Mutating a nanobody against a bacterial cupin

A loop histidine, polar among hydrophobic neighbors, marks the site on this target, Cupin from Burkholderiales. Structures and binding outcomes here were all computed, not measured.

Target sequence: MALKHLAPGEMAHAGPLGDALPTTRTYTLVRTDDLQVFRLVLRAGVDLAEHSVPGAMVFHCIEGEVIFRAPGCNLRMRAGDLTHVGASTPHSVHAVTDMSALVTVLGHAPVSPPAPLKENNT

Starting nanobody: QVQLQESGGGLVQAGGSLRLSCTASGRTDDIWTMGWFRQAPGKDREFVAAILWILGVTDNAGSVKGRFTISRDNAKNTVYLQMNSLKPEDTAVYYCAAKDINSKRPAGAFDYWGQGTQVTVSS

Folding the sequences together gives this model.
Amino acid sequence: MALKHLAPGEMAHAGPLGDALPTTRTYTLVRTDDLQVFRLVLRAGVDLAEHSVPGAMVFHCIEGEVIFRAPGCNLRMRAGDLTHVGASTPHSVHAVTDMSALVTVLGHAPVSPPAPLKENNT
Amino acid sequence: QVQLQESGGGLVQAGGSLRLSCTASGRTDDIWTMGWFRQAPGKDREFVAAILWILGVTDNAGSVKGRFTISRDNAKNTVYLQMNSLKPEDTAVYYCAAKDINSKRPAGAFDYWGQGTQVTVSS
Repeated sequence: MALKHLAPGEMAHAGPLGDALPTTRTYTLVRTDDLQVFRLVLRAGVDLAEHSVPGAMVFHCIEGEVIFRAPGCNLRMRAGDLTHVGASTPHSVHAVTDMSALVTVLGHAPVSPPAPLKENNT
Repeated sequence: QVQLQESGGGLVQAGGSLRLSCTASGRTDDIWTMGWFRQAPGKDREFVAAILWILGVTDNAGSVKGRFTISRDNAKNTVYLQMNSLKPEDTAVYYCAAKDINSKRPAGAFDYWGQGTQVTVSS
């Protein structure tokens, strides 16, 4: 079931989930033609395989600990740490602990072919 | 638990088009990736296309690039595979697959699978 996205002028709390972290699932806060913001929630040990997005992306760790990997970098991030990557930059995420992050994707262009995904079957 | 239901397979002449649908039900708020695989008789199952559900980012296998387009309808929890310019070598059973965002499976391995739908492309 999809959660309701924020309309312009509406507010949502985006701070640490705290005691709600173990039971909270990843969800989208904002999706417009120009912008997507979602809360990424991963369990300890989970890997999100390498992928890219057509727009610039900001990754902001809110709680827990995560490793963010992109060409030439391998960042161990904790609460309050923020990084960004340019359009079409391959990246992956590994959850060291249960974690949440706010992810902002700019310039979402649904008709443009994206960079290749790492969704290989063999 | 996530259940996947495919539809839209059938018989089509070479050069024709088909659109496959796959609807997810059950605990679908955790889906990170949905995709299509195919298996021709006597061959290994192969990747066709995938979409990162939340991000909308797509990828296609090289053999189908420019001919097949994966898309989604978030309101219906449905992914589509539009197949154009079909060739006899596209004949296969097509499987919908989904990967949970918290899956610990290796990259390219999927958690949930549909029953498959037959696509047959005649000369």

Numbering is sequential along each chain, not by an antibody scheme. In the starting model, the binder's CDR1 formed a salt bridge from D30 to target R25, CDR2 lay against target F38, H51 and V53, and CDR3 ran along target L42 to V46. Each trial mutated the template, the best design so far.

Trial 1. The binder took T to W at position 33 in CDR1, with V to P at 57 and T to S at 58 in CDR2. T33 had packed on target E119 and V57 on target V53, while T58 grazed the target's tail. When these mutations were modeled, the complex was about as stable as before. The pose shifted, putting W33 on target P113 and P114 and P57 on target P54 and A109. Binder L52 lost its packing, so gains and losses may have canceled.

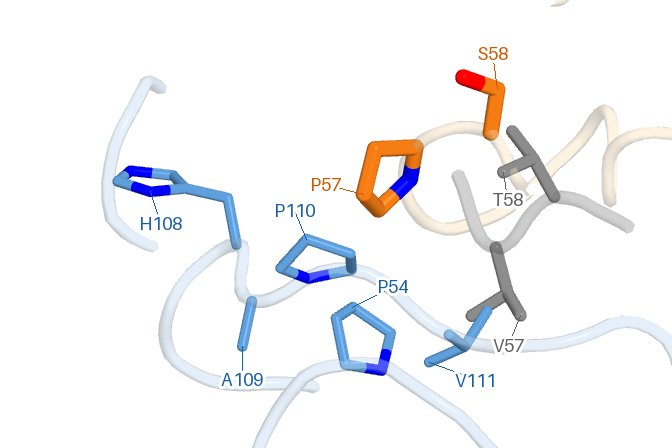
V57P and T58S near target P54 and A109, with the old binder overlaid on the new pose, old side chains gray, new ones orange and target residues blue. Throughout, dashed lines are the polar contacts of just the one model drawn; only those that persist from model to model count as bonds in the text.

Trial 2. Next came T to I at position 33, A to V at 50 and G to L at 108. Beyond T33's contact with target E119, these residues only brushed the tail. Binding was evaluated computationally, and the set neither helped nor hurt. None of the replacements held a steady contact, so the added grease apparently found no partner.

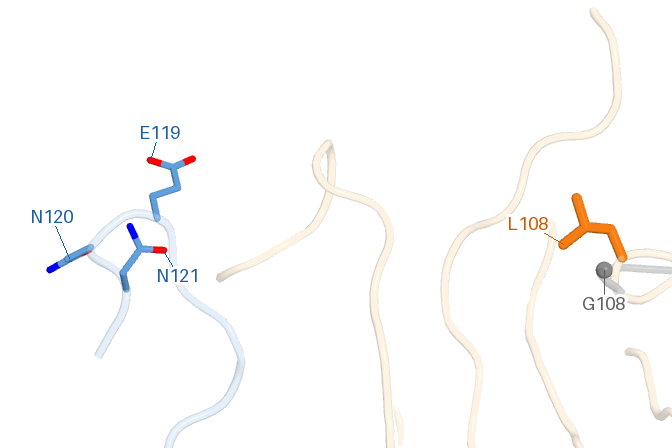
G108L beside target E119, N120 and N121.

Trial 3. This paired L to K at position 55 with A to N at 107. Binder L55 had packed on target F38 and V53, whereas A107, in CDR3, was peripheral. Predicted binding was greatly diminished. No reliable pose emerged, leaving no contacts to explain why.

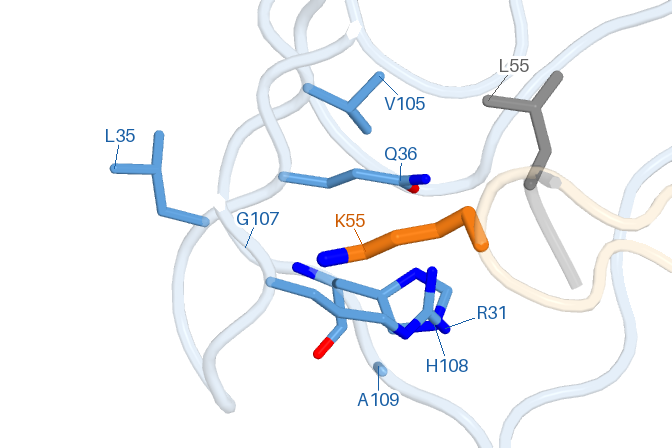
L55K overlaid on the template's pose, near target Q36 and V105.

Trial 4. The mutations were D to S at position 59 and N to F at 102. Binder D59 had hydrogen-bonded to the backbone of target L117, and N102 to that of target R43. The modeled complex was severely destabilized and could not be placed with confidence. Phenylalanine cannot replace an amide's hydrogen bond, though S59 may share the blame.

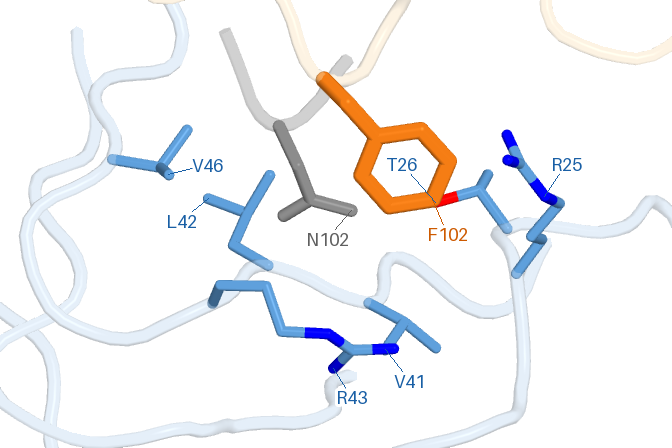
N102F among target L42, R43 and V46.

Trial 5. CDR3 took S to R at position 103, which had skimmed target V46 and D47, and G to Y at 108, near the tail. In the prediction, the pair hurt binding. Neither new side chain settled on the target, and binder I54 and N102 lost packing on target T26 and V46. The extra bulk may have caused the accompanying shift in pose.

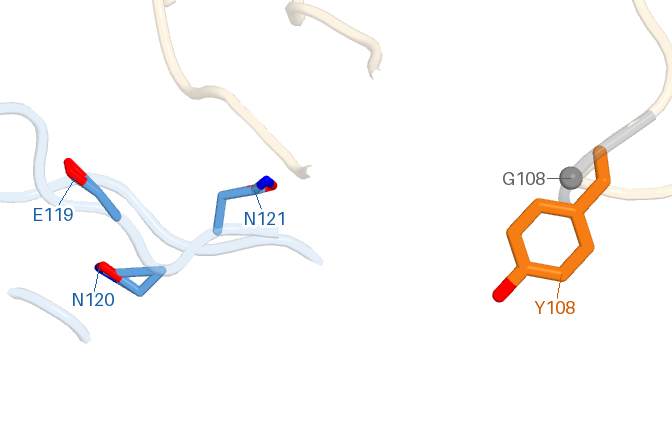
G108Y beside target E119, N120 and N121.

Trial 6. Here D to E at position 30 accompanied N to D at 102, altering the binder's salt bridge to target R25 and its bond to the R43 backbone. Expected binding fell sharply, with no dependable pose. Aspartate has asparagine's shape but cannot donate a hydrogen bond to a backbone carbonyl, a plausible cause, although the longer E30 was not tested separately.

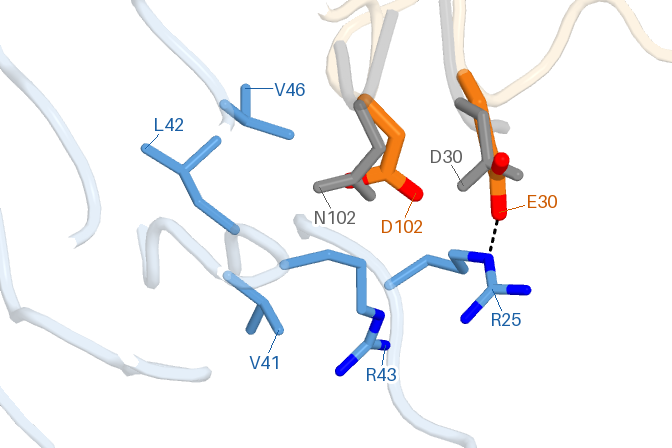
N102D and D30E, with target R25, V41 and R43.

Trial 7. The binder took L to A at position 55, N to I at 102 and A to L at 107. The first two had engaged target F38 and V53, and target R43 and V46, respectively; the third was marginal. Modeling showed a greatly destabilized complex without a trustworthy pose. Removing CDR2 packing and a CDR3 hydrogen bond together was probably too much.

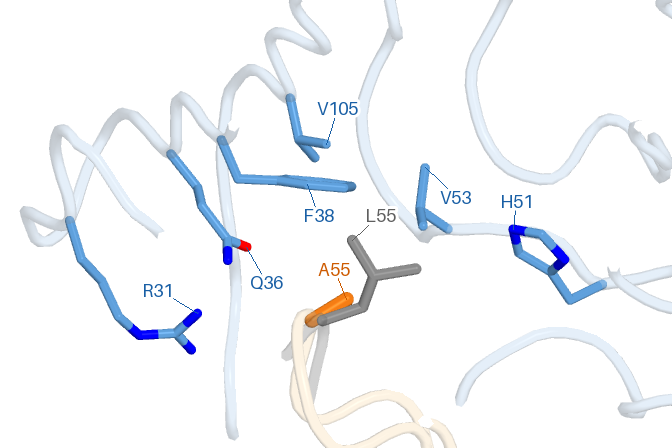
L55A overlaid on the template's pose, near target F38, H51 and V53.

Trial 8. This combined T to V at position 33 with F to L at 110, which had respectively packed on and grazed target E119. The pair neither helped nor hurt predicted binding. In a shifted pose, V33 picked up target L117 while binder L52 and D59 stopped packing on it, seemingly an even trade.

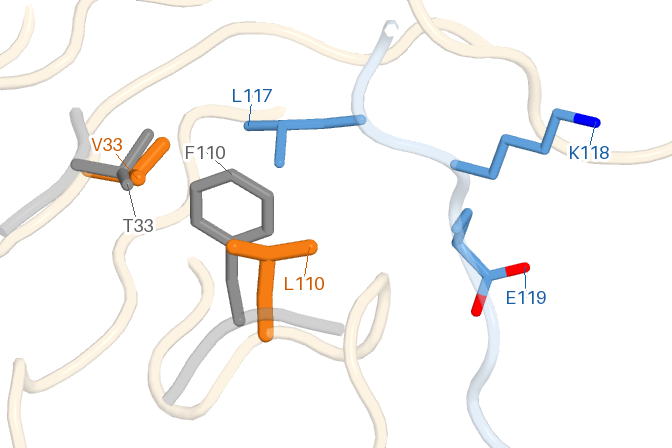
V33 and L110, from mutations T33V and F110L, near target L117, K118 and E119.

Trial 9. The mutations were L to R at position 52, D to E at 59 and G to A at 108. Binder L52 had packed on target H51 and L117, D59 had held target P116 and L117, and G108 made little contact. Computed binding was diminished. The pose moved, R52 only grazed target E50 and H51, and E59 and A108 held nothing steadily. The longer charged side chains apparently could not reproduce the packing.

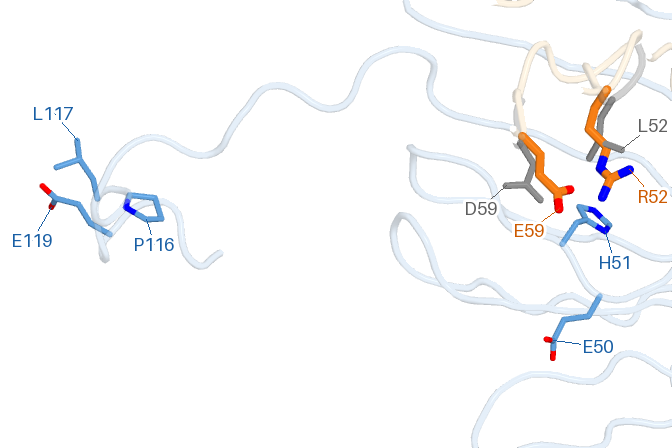
L52R and D59E near target E50, H51 and L117.

Trial 10. V to P at position 57 and T to S at 58 returned, now with N to Q at 102. Binder V57 had rested on target V53, T58 near the tail, and N102 against target R43 and V46. The modeled complex was stabilized, and this became the first new template. Q102 hydrogen-bonded to the backbones of both target V41 and R43 and packed on L42, while P57 covered target V53 and P54. Glutamine keeps the amide and adds reach, which probably suits this exposed backbone, but its contribution was not isolated.

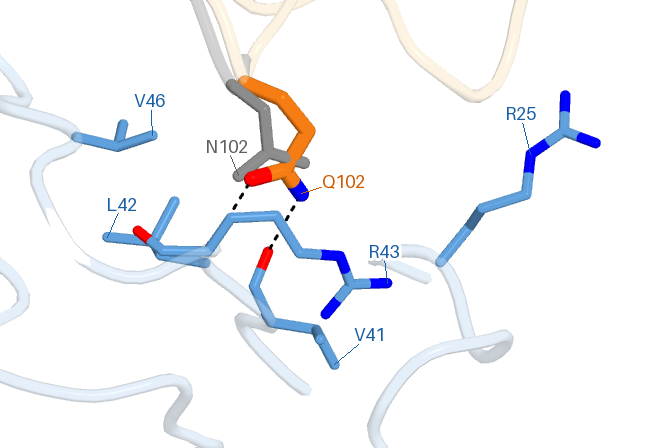
N102Q alongside target V41, L42 and R43.

Trial 11. The new template took L to N at position 55, G to L at 56 and Q to V at 102. L55 had packed on target F38 and V53, G56 had grazed V53, and Q102 had bonded to the target backbone. The set badly hurt predicted binding, leaving no credible pose. Loss of the amide at 102 is one suspect, and a bulky residue replacing glycine in the CDR2 loop is another.

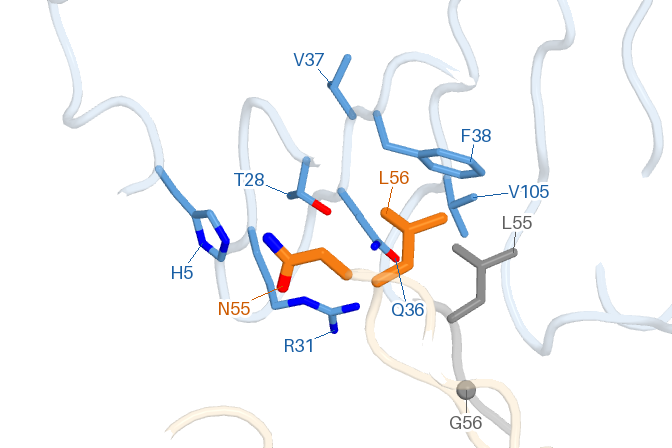
L55N and G56L overlaid on the template's pose, near target R31, Q36 and F38.

Trial 12. Lysines went in as D to K at position 29 and I to K at 54. Binder D29 had brushed target R25, while I54 packed on target F38 and bonded through its backbone to target R31 and Q36. Expected binding was greatly diminished, and the pose became uncertain. Both lysines would lie near target arginines, so repulsion may have contributed.

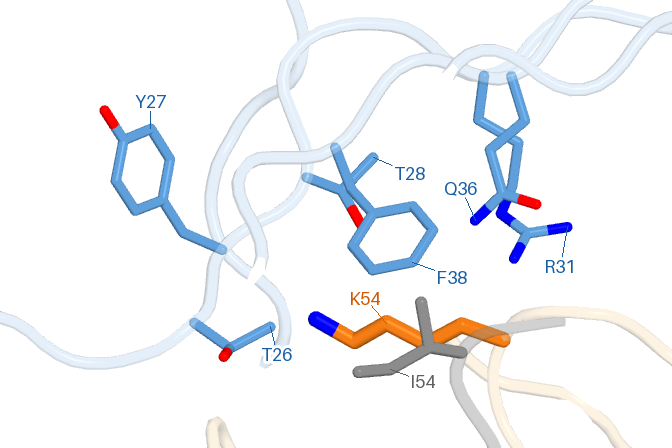
I54K overlaid on the template's pose, near target T28, R31 and F38.

Trial 13. L to K at position 55 and A to N at 107 were tried on the current template, where L55 packed on target F38 and V53 and A107 grazed target A49. The modeled complex was stabilized, and both mutations were kept. K55 packed on target F38, H51, V53 and V105 and hydrogen-bonded to target H51 and H91, while N107 remained marginal. Lysine seems suited to lying along hydrophobic walls with its amine reaching the histidines. The same pair fared far worse in trial 3, so its benefit evidently depended on the trial 10 mutations.

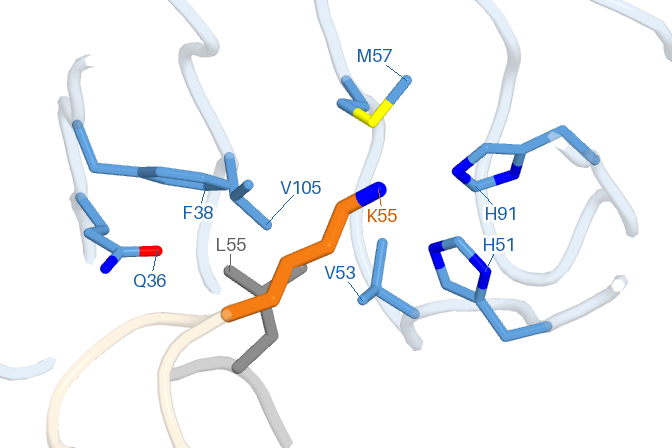
L55K among target F38, H51, V53, H91 and V105.

Trial 14. CDR3 took R to S at position 105 and A to D at 109, neither of which had a steady target contact. The pair made little difference to computed binding and was not kept. The replacements also stayed clear of the target, presumably why the charge change was tolerated.

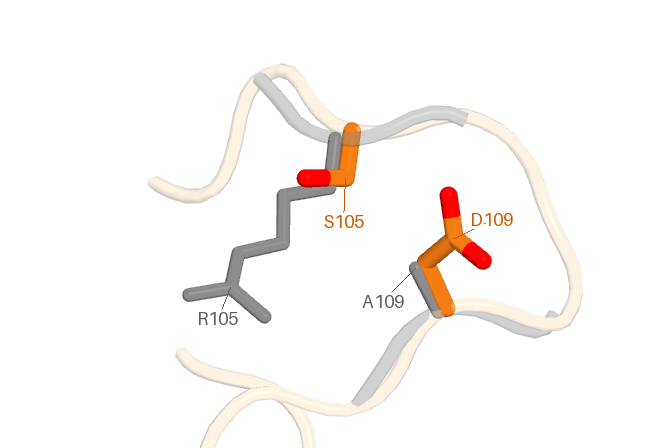
R105S and A109D, with no target residue close enough to draw.

Trial 15. T to W at position 33 was paired with K to R at 99; neither old residue steadily touched the target in this template. Predicted binding was enhanced, and both were kept. W33 packed on target H51, and binder N107 settled on target A49. R99 made no steady contact, so the indole is the likelier contributor, though it was not isolated. In trial 1, with no net gain, it had lain on the tail instead.

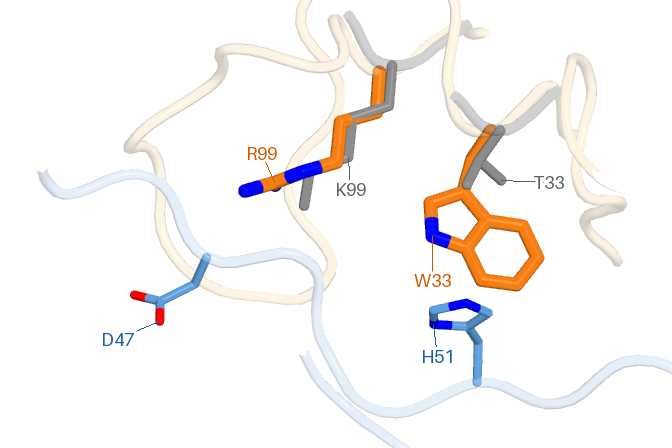
T33W and K99R, with target D47 and H51.

That last template was the best overall, with a confident modeled interface and far better predicted binding than the start. It carried T33W, L55K, V57P, T58S, K99R, N102Q and A107N.

Final nanobody: QVQLQESGGGLVQAGGSLRLSCTASGRTDDIWWMGWFRQAPGKDREFVAAILWIKGPSDNAGSVKGRFTISRDNAKNTVYLQMNSLKPEDTAVYYCAARDIQSKRPNGAFDYWGQGTQVTVSS

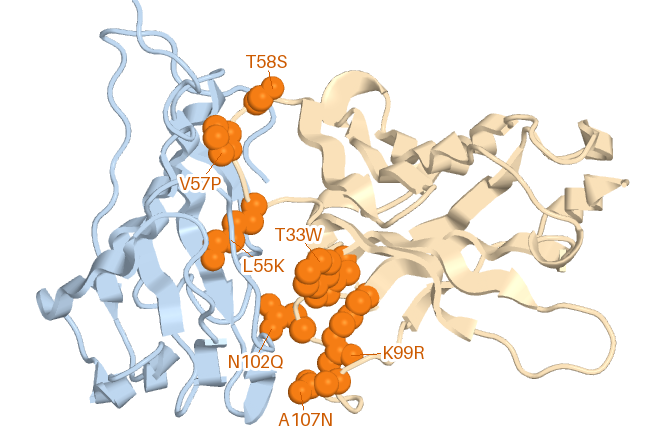
The final complex, with the target pale blue, the binder pale orange and side chains that differ from the start as orange spheres.

For this target, the predictions favor surrounding H51 with hydrophobic binder side chains, W32, W33 and L52, and reaching target H51 and H91 with lysine at 55, provided it accompanies P57, S58 and Q102. Binder I54 and G56 supply backbone hydrogen bonds to target R31 and Q36, and P57 packs near target L35 and V105. In CDR3, the models favor an amide at 102 for the target's V41 to R43 backbone, flanked by hydrophobic I101 on target T26 and L42 and by K104 bonding to the target's A44 backbone. An acid at 30 pairs with target R25. The things to avoid, each seen only in combination, are hydrophobic or acidic residues at 102, short side chains at 55, bulk at 56, and added positive charge at 29, 52 or 54. Contacts with the target's tail appear dispensable, and the final model had none.